The target is a PqqD family protein from Bdellovibrionota.

Target sequence: MKLNANIAFNKVNDDEIKVLKLDDDNNVYTLEKYVAHVFEMVSNGDEVPAIKKKISEQLKSKSEKEIDAFLSSTMDEFQKLGFFE

Starting binder, a 70-residue minibinder: NSSRYRIRLTKRASKAERLEFLLENLKQQKRGKKSKSRVDLIRLIRKIPKLAKEIGDPEFEKRFKEIISN

Predicted structure:
């Protein structure tokens, strides 16, 4: 997946990213914790298997089914918000 | 912790807040060493002075020039 050309983001810290749509949207989105980590990995061009491996290492108490559900819903939200092509 | 899995909409960034955001984005991109940015630097360089002129605050134009000069 590829970051949409109208998207700017600022990394505030390791657990916080702010995202702005350049096409005159007045909204700034705040991504926290594991959602911010997923966003950064996708924006760097990482593939879903690598993202899943990294997130699974951070969320050791979660089952594979829970990790898959988290990633699927996170990617769906990113699509809804127009962050990626 | 209930906040660890969410995206929070920070509603209603003013023109000034959007410009602050874009100035910071330009700074971060100039300092980045890793993979090529997906954000178009040429687009930022064109958009920032346009928005700064719309706001009419010379401080923003000064900050833009400082960033691109370094």
């Amino acid at each position: 997946m590829k970051l949409n050309a109208n998207i700017a983001f600022n990394k505030v810290n390791d657990d916080e990213i702010k995202v702005l749509k350049l096409d005159d949207d007045n909204n700034v989105y705040t991504l926290e914790k594991y959602v911010a980590h997923v966003f950064e990995m996708v924006s760097n061009g990482d593939e879903v298997p690598a993202i899943k491996k990294k997130i699974s290492e951070q969320l050791k108490s979660k089952s594979e089914k829970e990790i898959d559900a988290f990633l699927s819903s996170t990617m769906d939200e990113f699509q809804k918000l127009g962050f990626f092509e | 912790n209930s906040s660890r899995y969410r995206i929070r909409l920070t509603k209603r960034a003013s023109k000034a807040e959007r410009l602050e955001f874009l100035l910071e984005n330009l700074k971060q991109q100039k300092r980045g060493k890793k993979s090529k940015s997906r954000v178009d630097l040429i687009r930022l360089i064109r958009k920032i002075p346009k928005l700064a002129k719309e706001i009419g605050d010379p401080e923003f134009e000064k900050r833009f020039k400082e960033i691109i000069s370094n």

All structures and binding outcomes described here are computed; none has been measured.

Step 1 makes two mutations in the binder, Tyr5→Trp in the loop before its first strand and Arg18→Lys in its first helix. The double mutant is expected to bind about as well as the parent, here the starting binder, which is kept. Tyr5 lies against the target's Tyr34, Leu59 and Phe70; Trp5 covers these and also reaches the target's Lys62 and Glu66. Arg18 packs on the target's Leu20 and Asn26 and hydrogen-bonds to Asn26, whereas Lys18 keeps the packing but bonds to the backbone of Asp25. The larger aromatic ring finds more surface, yet the contacts don't show why this brings no predicted gain.

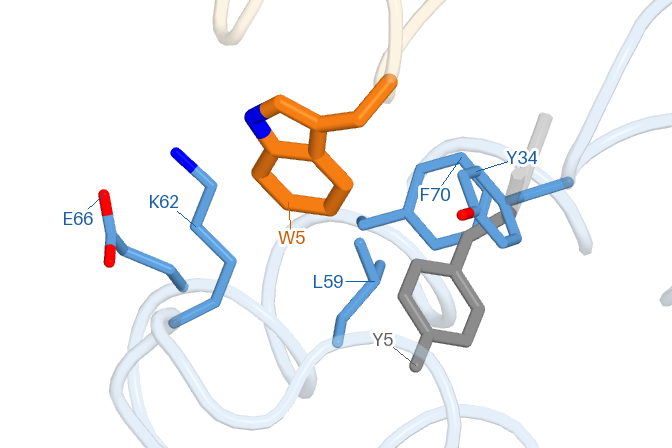
Tyr5→Trp with the target's Tyr34, Leu59, Lys62, Glu66 and Phe70; here and in the later close-ups the old side chain is gray, the new one orange and the target's residues blue, and here the old binder is laid onto the new pose. Only one of the repeated predictions is pictured each time, with dashes for its possible hydrogen bonds; the text counts only contacts that most of the models share.

Step 2 changes the same loop residue alone, Tyr5→Gly. The mutant is more likely to bind than the parent, by the model, and becomes the new parent. Gly5 gives up the ring's packing on the target's Tyr34, Leu59 and Phe70 and only grazes Glu32, Lys33 and Val35. Its neighbors do more: Ser2 forms a backbone hydrogen bond to Lys33, and Arg4 pairs backbone to backbone with Tyr34 and packs on Phe70. With no side chain to place, Gly5 may let the rest of the loop settle closer to the target.

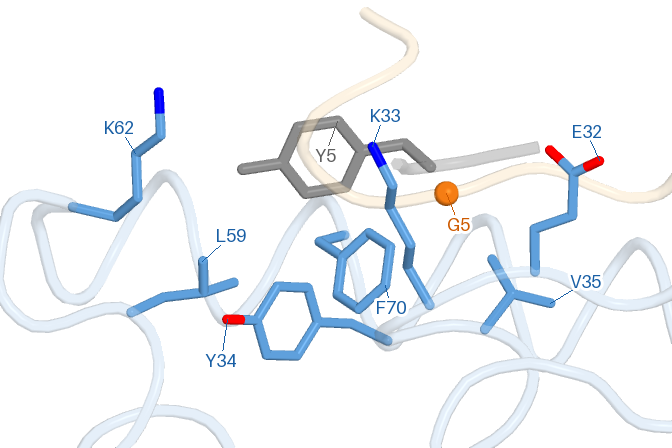
Tyr5→Gly with the target's Glu32, Lys33, Tyr34, Val35, Leu59, Lys62 and Phe70.

Step 3 tests Asp40→Gln in the binder's second helix. Predicted binding is about level with the parent, which stays. Asp40 has no steady contact with the target. Gln40 hydrogen-bonds through its side chain to the backbone of the target's Ala5 and Ile7 and packs on Ala8 and Leu22. Meanwhile the binder's Arg18 leaves Leu20 and Asn26 and forms a salt bridge with Asp25. Losses elsewhere may offset what the polar, uncharged Gln40 adds.

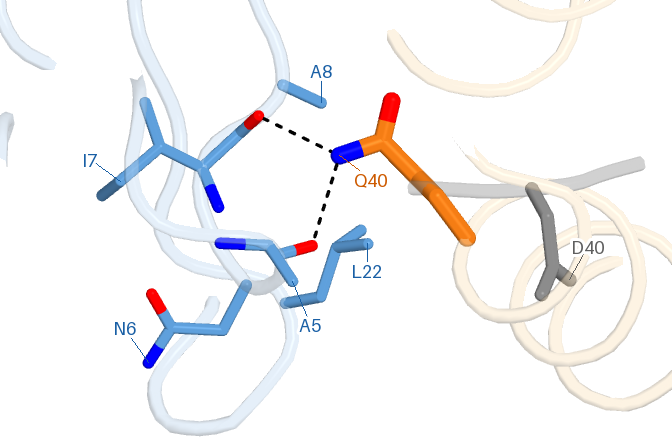
Asp40→Gln with the target's Ala5, Asn6, Ile7, Ala8 and Leu22.

Step 4 combines Ser2→Ile and Arg4→Lys in the first loop with Phe64→Tyr in the third helix. The triple mutant is expected to be a weaker binder, and the parent is retained. Ile2 exchanges the backbone hydrogen bond to the target's Lys33 for packing on Tyr34, Leu59, Lys62 and Phe70. Lys4 holds none of Arg4's contacts, which were the backbone pairing with Tyr34 and packing on Leu59 and Phe70. Residue 64 doesn't touch the target before or after. Ile2 may be taking the greasy surface that Arg4 had covered, though the step can't separate the three mutations.

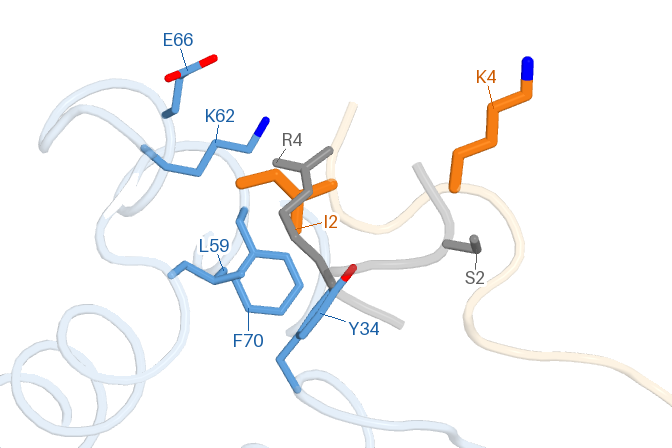
Ser2→Ile and Arg4→Lys with the target's Tyr34, Leu59, Lys62, Glu66 and Phe70, the old binder laid onto the new pose.

Step 5 pairs Ser2→Ile with Arg8→Thr, the latter in the binder's first strand. The model sees no real difference from the parent, so nothing is carried forward. Ile2 now packs on the target's Phe70 alone, and Arg4 loses its contacts with Tyr34 and Phe70. Arg8 forms a salt bridge with the target's Glu32, packs on Thr30 and sits near the like-charged Lys18; Thr8 keeps only the backbone pairing with Thr30. Losing an attraction and a repulsion together may partly cancel out.

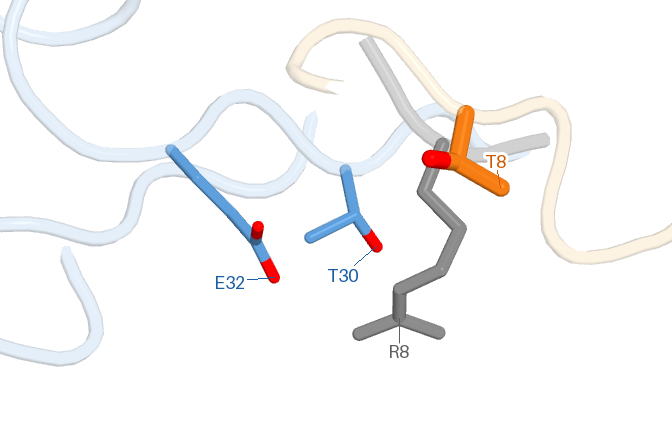
Arg8→Thr with the target's Thr30 and Glu32.

Step 6 introduces Ala13→Tyr and Ser37→Ile, both in loops, and Lys47→Val in the second helix. The combination is less likely to bind, by the model, and the parent stands. Tyr13 retains the backbone pairing with the target's Asn26 and adds packing on Val28. Ser37, however, had packed on Ala8 and hydrogen-bonded to the backbone of Phe9, and Ile37 does neither. Lys47 had packed on Leu22 and formed a salt bridge with Asp23, and Val47 has no steady contact. Neither greasy replacement can supply the lost polar interactions, a likely part of the drop.

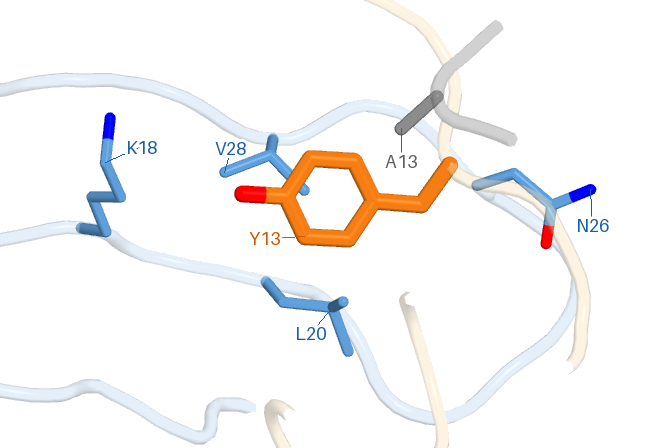
Ala13→Tyr with the target's Lys18, Leu20, Asn26 and Val28.

Step 7 brings together Arg6→Gly in the first loop, Arg18→Val in the first helix and Pro49→Glu in the second. This mutant is expected to be a stronger binder and replaces the parent. Gly6 keeps the backbone pairing with the target's Glu32 but loses Arg6's salt bridge to it. Val18 still packs on Leu20 and Asn26, and residue 49 has no steady contact either way. Elsewhere, Arg12 pairs through its backbone with Asn26, and Asp40 does so with Ala5. Val18 is a natural match for greasy Leu20, but the gain belongs to the set.

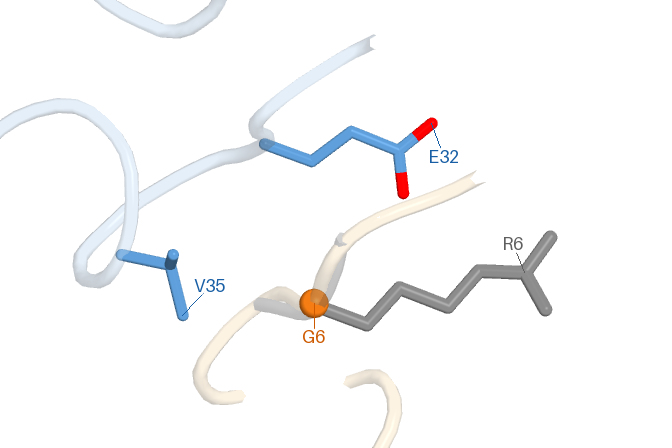
Arg6→Gly with the target's Glu32 and Val35.

Step 8 makes Arg4→Lys and Asp40→Gln together, both tried before in other settings. The pair is more likely to bind than the parent, by the model, and is carried forward. Lys4 keeps the backbone pairing with the target's Tyr34 and the packing on Phe70, and adds Leu59, despite lying near the like-charged Lys62. Asp40 had paired with Ala5 through its backbone; Gln40 instead packs on Ala5 and Leu22 and hydrogen-bonds through its side chain to the backbone of Ile7. Lysine's long carbon chain can cover greasy surface, which may help here, but the two effects aren't separated.

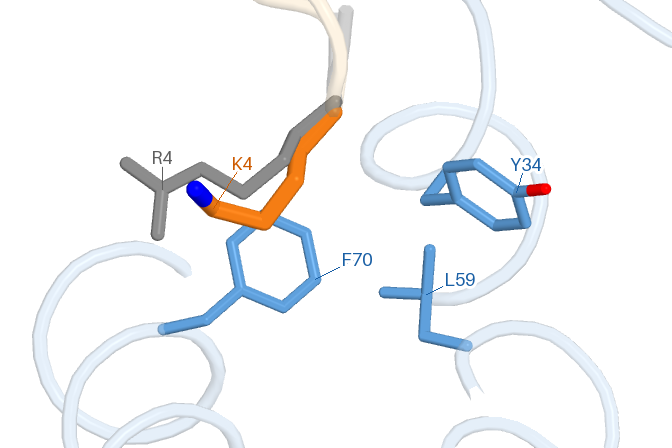
Arg4→Lys with the target's Tyr34, Leu59 and Phe70.

Step 9 returns to Arg8→Thr, now with Lys34→Ile in a loop. Predicted binding is weaker, and the parent remains. Thr8 again keeps the backbone pairing with the target's Thr30 while losing the salt bridge to Glu32. Ile34 gains packing on Phe9, where Lys34 had no steady contact. Gln40 loses its hydrogen bond to Ile7 and its packing on Leu22. The missing charge pair may contribute, although Arg8→Thr came out level in its earlier pairing.

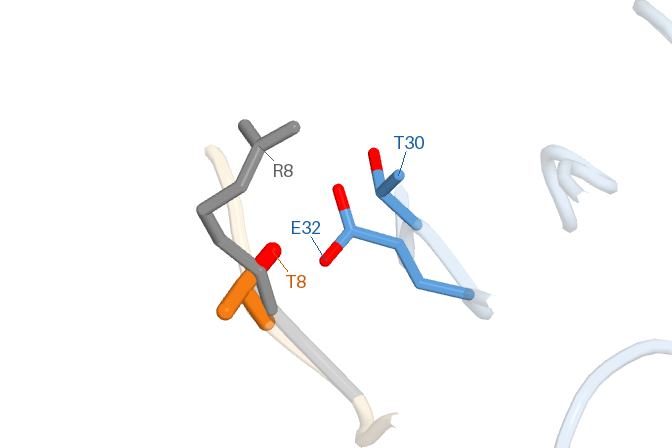
Arg8→Thr with the target's Thr30 and Glu32.

Step 10 carries four mutations: Gly5→Asp and Gly6→Ser in the first loop, and Val18→Thr and Glu24→Met in the first helix. The mutant is expected to be a far weaker binder, and the parent is unchanged. Asp5 has no steady contact. Ser6 keeps the backbone pairing with the target's Glu32 and packs on Glu32 and Val35, while Met24 packs on Asn10. Thr18 merely brushes Leu20 and Asp25, and Lys4 loses its pairing with Tyr34 and packing on Leu59. Asp5 puts a negative charge into a loop that runs past Glu32, a plausible but unisolated cost.

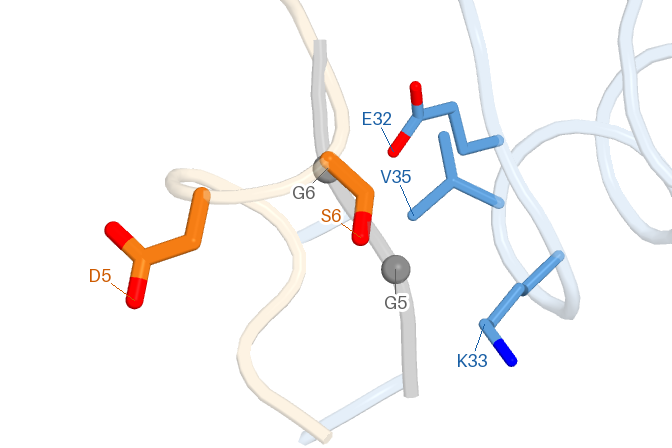
Gly6→Ser and Gly5→Asp with the target's Glu32, Lys33 and Val35.

Step 11 joins Ile7→Phe in the first strand to Gln40→Ile in the second helix. By the model, this double mutant is far less likely to bind, so the parent holds. Phe7 still packs on the target's Leu31, Val35, Phe78 and Leu81, gaining Glu77 and losing Tyr29. Ile40 retains only Ala5, without Gln40's packing on Leu22 or its hydrogen bond to the backbone of Ile7. Lys4 also loses its contacts with Tyr34 and Leu59. Ile40 can't replace a side-chain hydrogen bond, which may explain part of the fall; the share due to Phe7 is unknown.

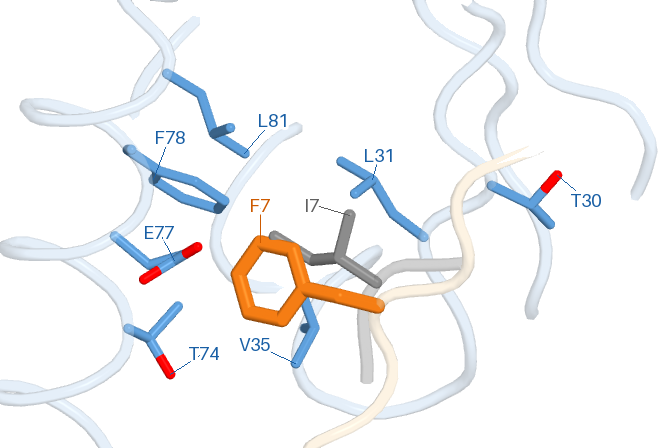
Ile7→Phe with the target's Thr30, Leu31, Val35, Thr74, Glu77, Phe78 and Leu81.

Step 12 is a single mutation in the second helix, Leu44→Phe. It is expected to make a far weaker binder, and the parent stays in place. Phe44 keeps Leu44's packing on the target's Leu22 and adds Ala8. Around it, though, Val39 loses Ala5, Gln40 loses Leu22 and Lys47 loses Leu20. The bulkier ring may be displacing its neighbors.

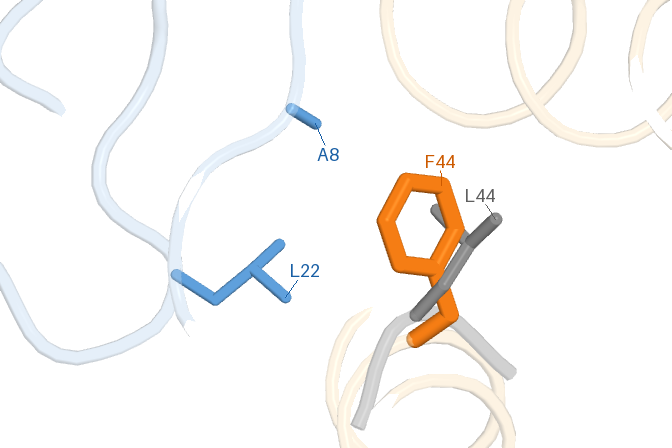
Leu44→Phe with the target's Ala8 and Leu22.

Step 13 replaces Lys11→Val in the first strand and Lys15→Phe, Phe21→Val and Leu22→Glu in the first helix. Predicted binding falls far below the parent's, and the parent is kept. The model doesn't settle on a trustworthy pose, so there are no new contacts to interpret. In the parent, Lys11 and Lys15 only graze the target, but Phe21 packs on Ala8, Phe9, Asn10, Lys18, Val19 and Leu20, and Leu22 packs on Leu20. Setting a charged Glu22 against greasy Leu20 is one likely problem among four mutations.

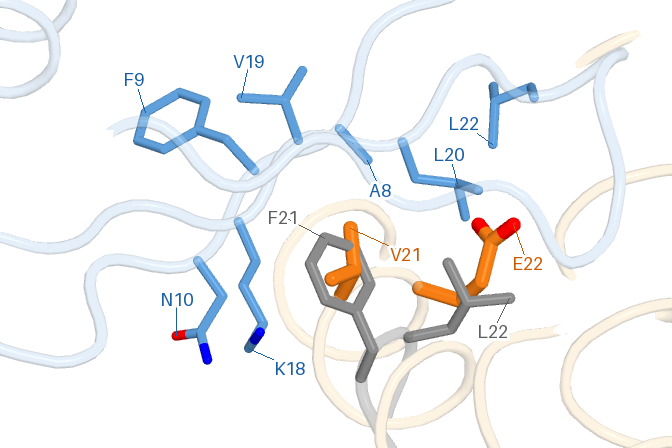
Phe21→Val and Leu22→Glu with the target's Ala8, Phe9, Asn10, Lys18, Val19, Leu20 and Leu22.

Step 14 combines Thr10→Gln in the first strand with Leu44→Ile in the second helix. The result is about as likely to bind as the parent, by the model, and isn't adopted. Gln10 keeps the backbone pairing with the target's Val28, and Ile44 packs on Ala8 and Leu22. Small gains near Asn10 and Glu32 accompany losses at Leu20 and Leu22. Ile is close to Leu in size and greasiness, which may be why this change at 44 is tolerated.

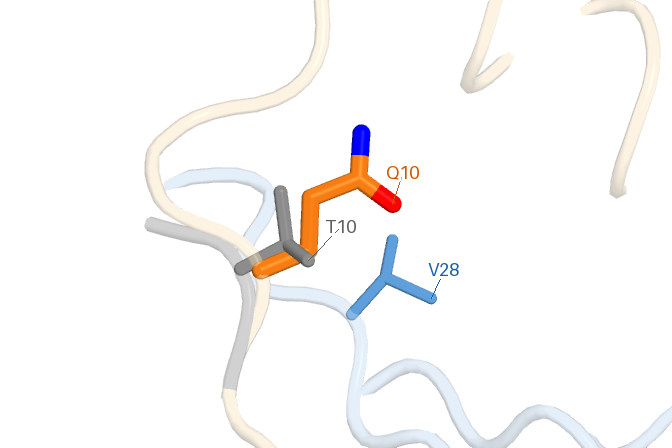
Thr10→Gln with the target's Val28.

Step 15 groups Ser2→Ile, Thr10→Arg, Ala13→Lys and Phe21→Tyr. The mutant is expected to be a stronger binder and becomes the parent. Ile2 packs on the target's Leu59 and Phe70, where Ser2 only touched Lys33. Arg10 keeps the backbone pairing with Val28 and packs on it, though near like-charged Lys18. Lys13 loses the backbone pairing with Asn26. Tyr21 keeps its backbone hydrogen bond to Asn10 and packing on Lys18 and Leu20, but drops Ala8, Phe9 and Val19. Nearby, Arg12 gains a salt bridge with Asp25, while Lys4 loses Tyr34 and Leu59. Greasy Ile2 suits its new surroundings, but credit stays with the group.

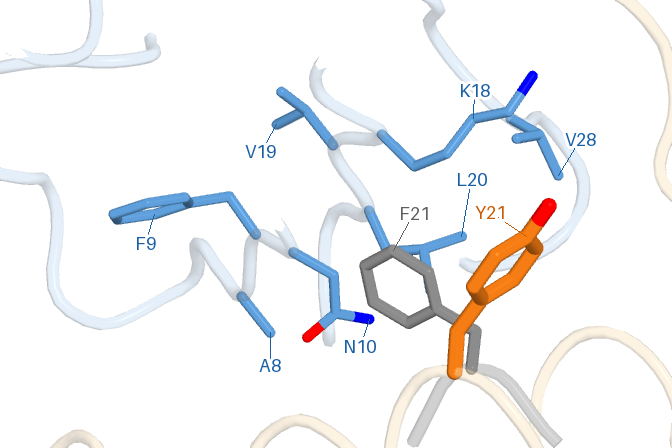
Phe21→Tyr with the target's Ala8, Phe9, Asn10, Lys18, Val19, Leu20 and Val28.

Step 16 applies Leu9→Val in the first strand, Val18→Ile and Asn25→Gln in the first helix, and Arg43→Met in the second. The quadruple mutant is far less likely to bind, by the model, and the parent is retained. Val9 and Ile18 keep their predecessors' contacts. Gln25 still hydrogen-bonds to the backbone of the target's Phe9 but loses its own backbone's bond to Asn10 and its packing on Ala8. Met43 packs on Ala5 and Asn6 without Arg43's hydrogen bond to Asn6. That bond is beyond Met's chemistry, and its loss may contribute.

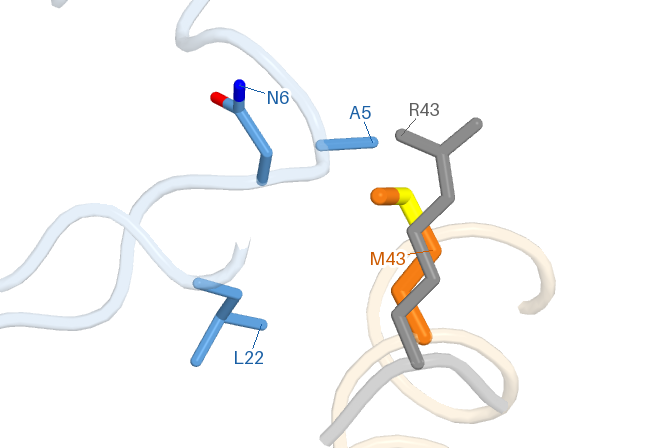
Arg43→Met with the target's Ala5, Asn6 and Leu22.

Step 17 pairs Lys36→Val in a loop with Glu61→Ile in the third helix. It is expected to bind far more weakly than the parent, which is kept. Lys36 packs on the target's Leu3, and the shorter Val36 has no steady contact. Residue 61 touches nothing on the target before or after. Arg10 also loses its packing on Val28, and Leu22 its packing on Leu20. These modest losses don't fully account for so large a drop.

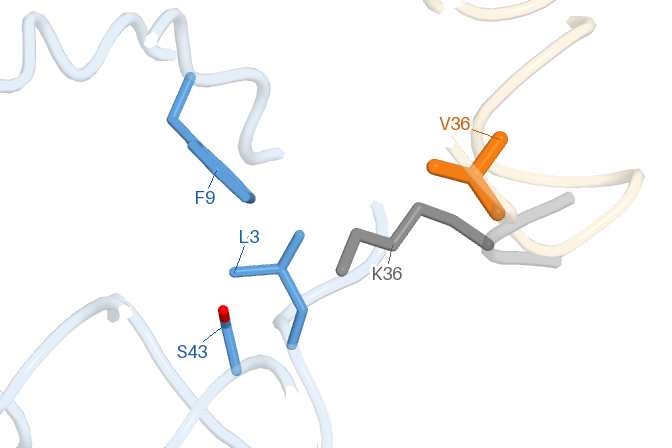
Lys36→Val with the target's Leu3, Phe9 and Ser43.

The best design overall is therefore the parent set in step 15, which is expected to be a far stronger binder than the starting design.

Best design: NISKGGIRLRKRKSKAEVLEYLLENLKQQKRGKKSKSRVQLIRLIRKIEKLAKEIGDPEFEKRFKEIISN

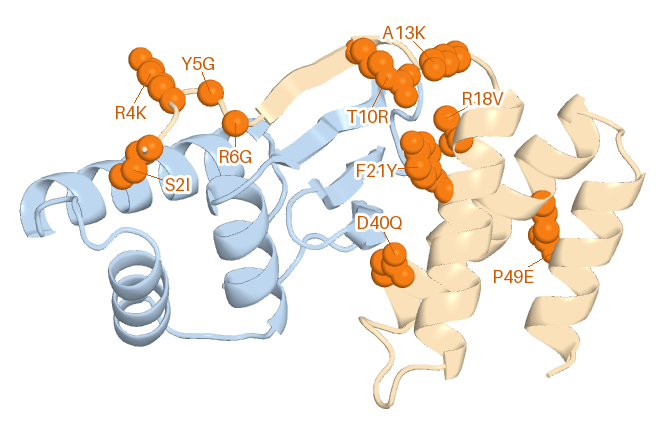
The whole complex, target pale blue and binder pale orange, with the side chains that differ from the starting design as orange spheres.

The predictions favor a binder whose first strand pairs with the target's strand from Val28 to Glu32. Ile7 fills the greasy pocket of Leu31, Val35, Phe78 and Leu81; Phe7 appears only in a much weaker pair. Arg8 offers a positive charge to Glu32, and its loss is level once and unfavorable once, each time in company. In the loop before the strand, Gly5 is favored over Tyr by a direct test, and a greasy residue at 2 can cover Leu59 and Phe70, though its results vary with its partners.

On the helices, the favored designs keep an aromatic residue at 21, greasy Leu22 facing Leu20, and small, greasy Val18. Position 44 wants Leu or Ile: Phe there is strongly disfavored on its own. Gln40, Asn25 and Arg43 supply polar contacts around Ala5 to Asn10, and Lys47 and Arg12 place positive charge near Asp25. Lys36 also appears worth keeping. Replacing these polar residues with greasy ones coincides with weaker predictions, but always within combinations, so these remain cautions rather than rules. The same holds for adding negative charge at 5 or 22. More contact alone is a poor guide: Trp5 and Phe44 both touch more of the target without any predicted benefit.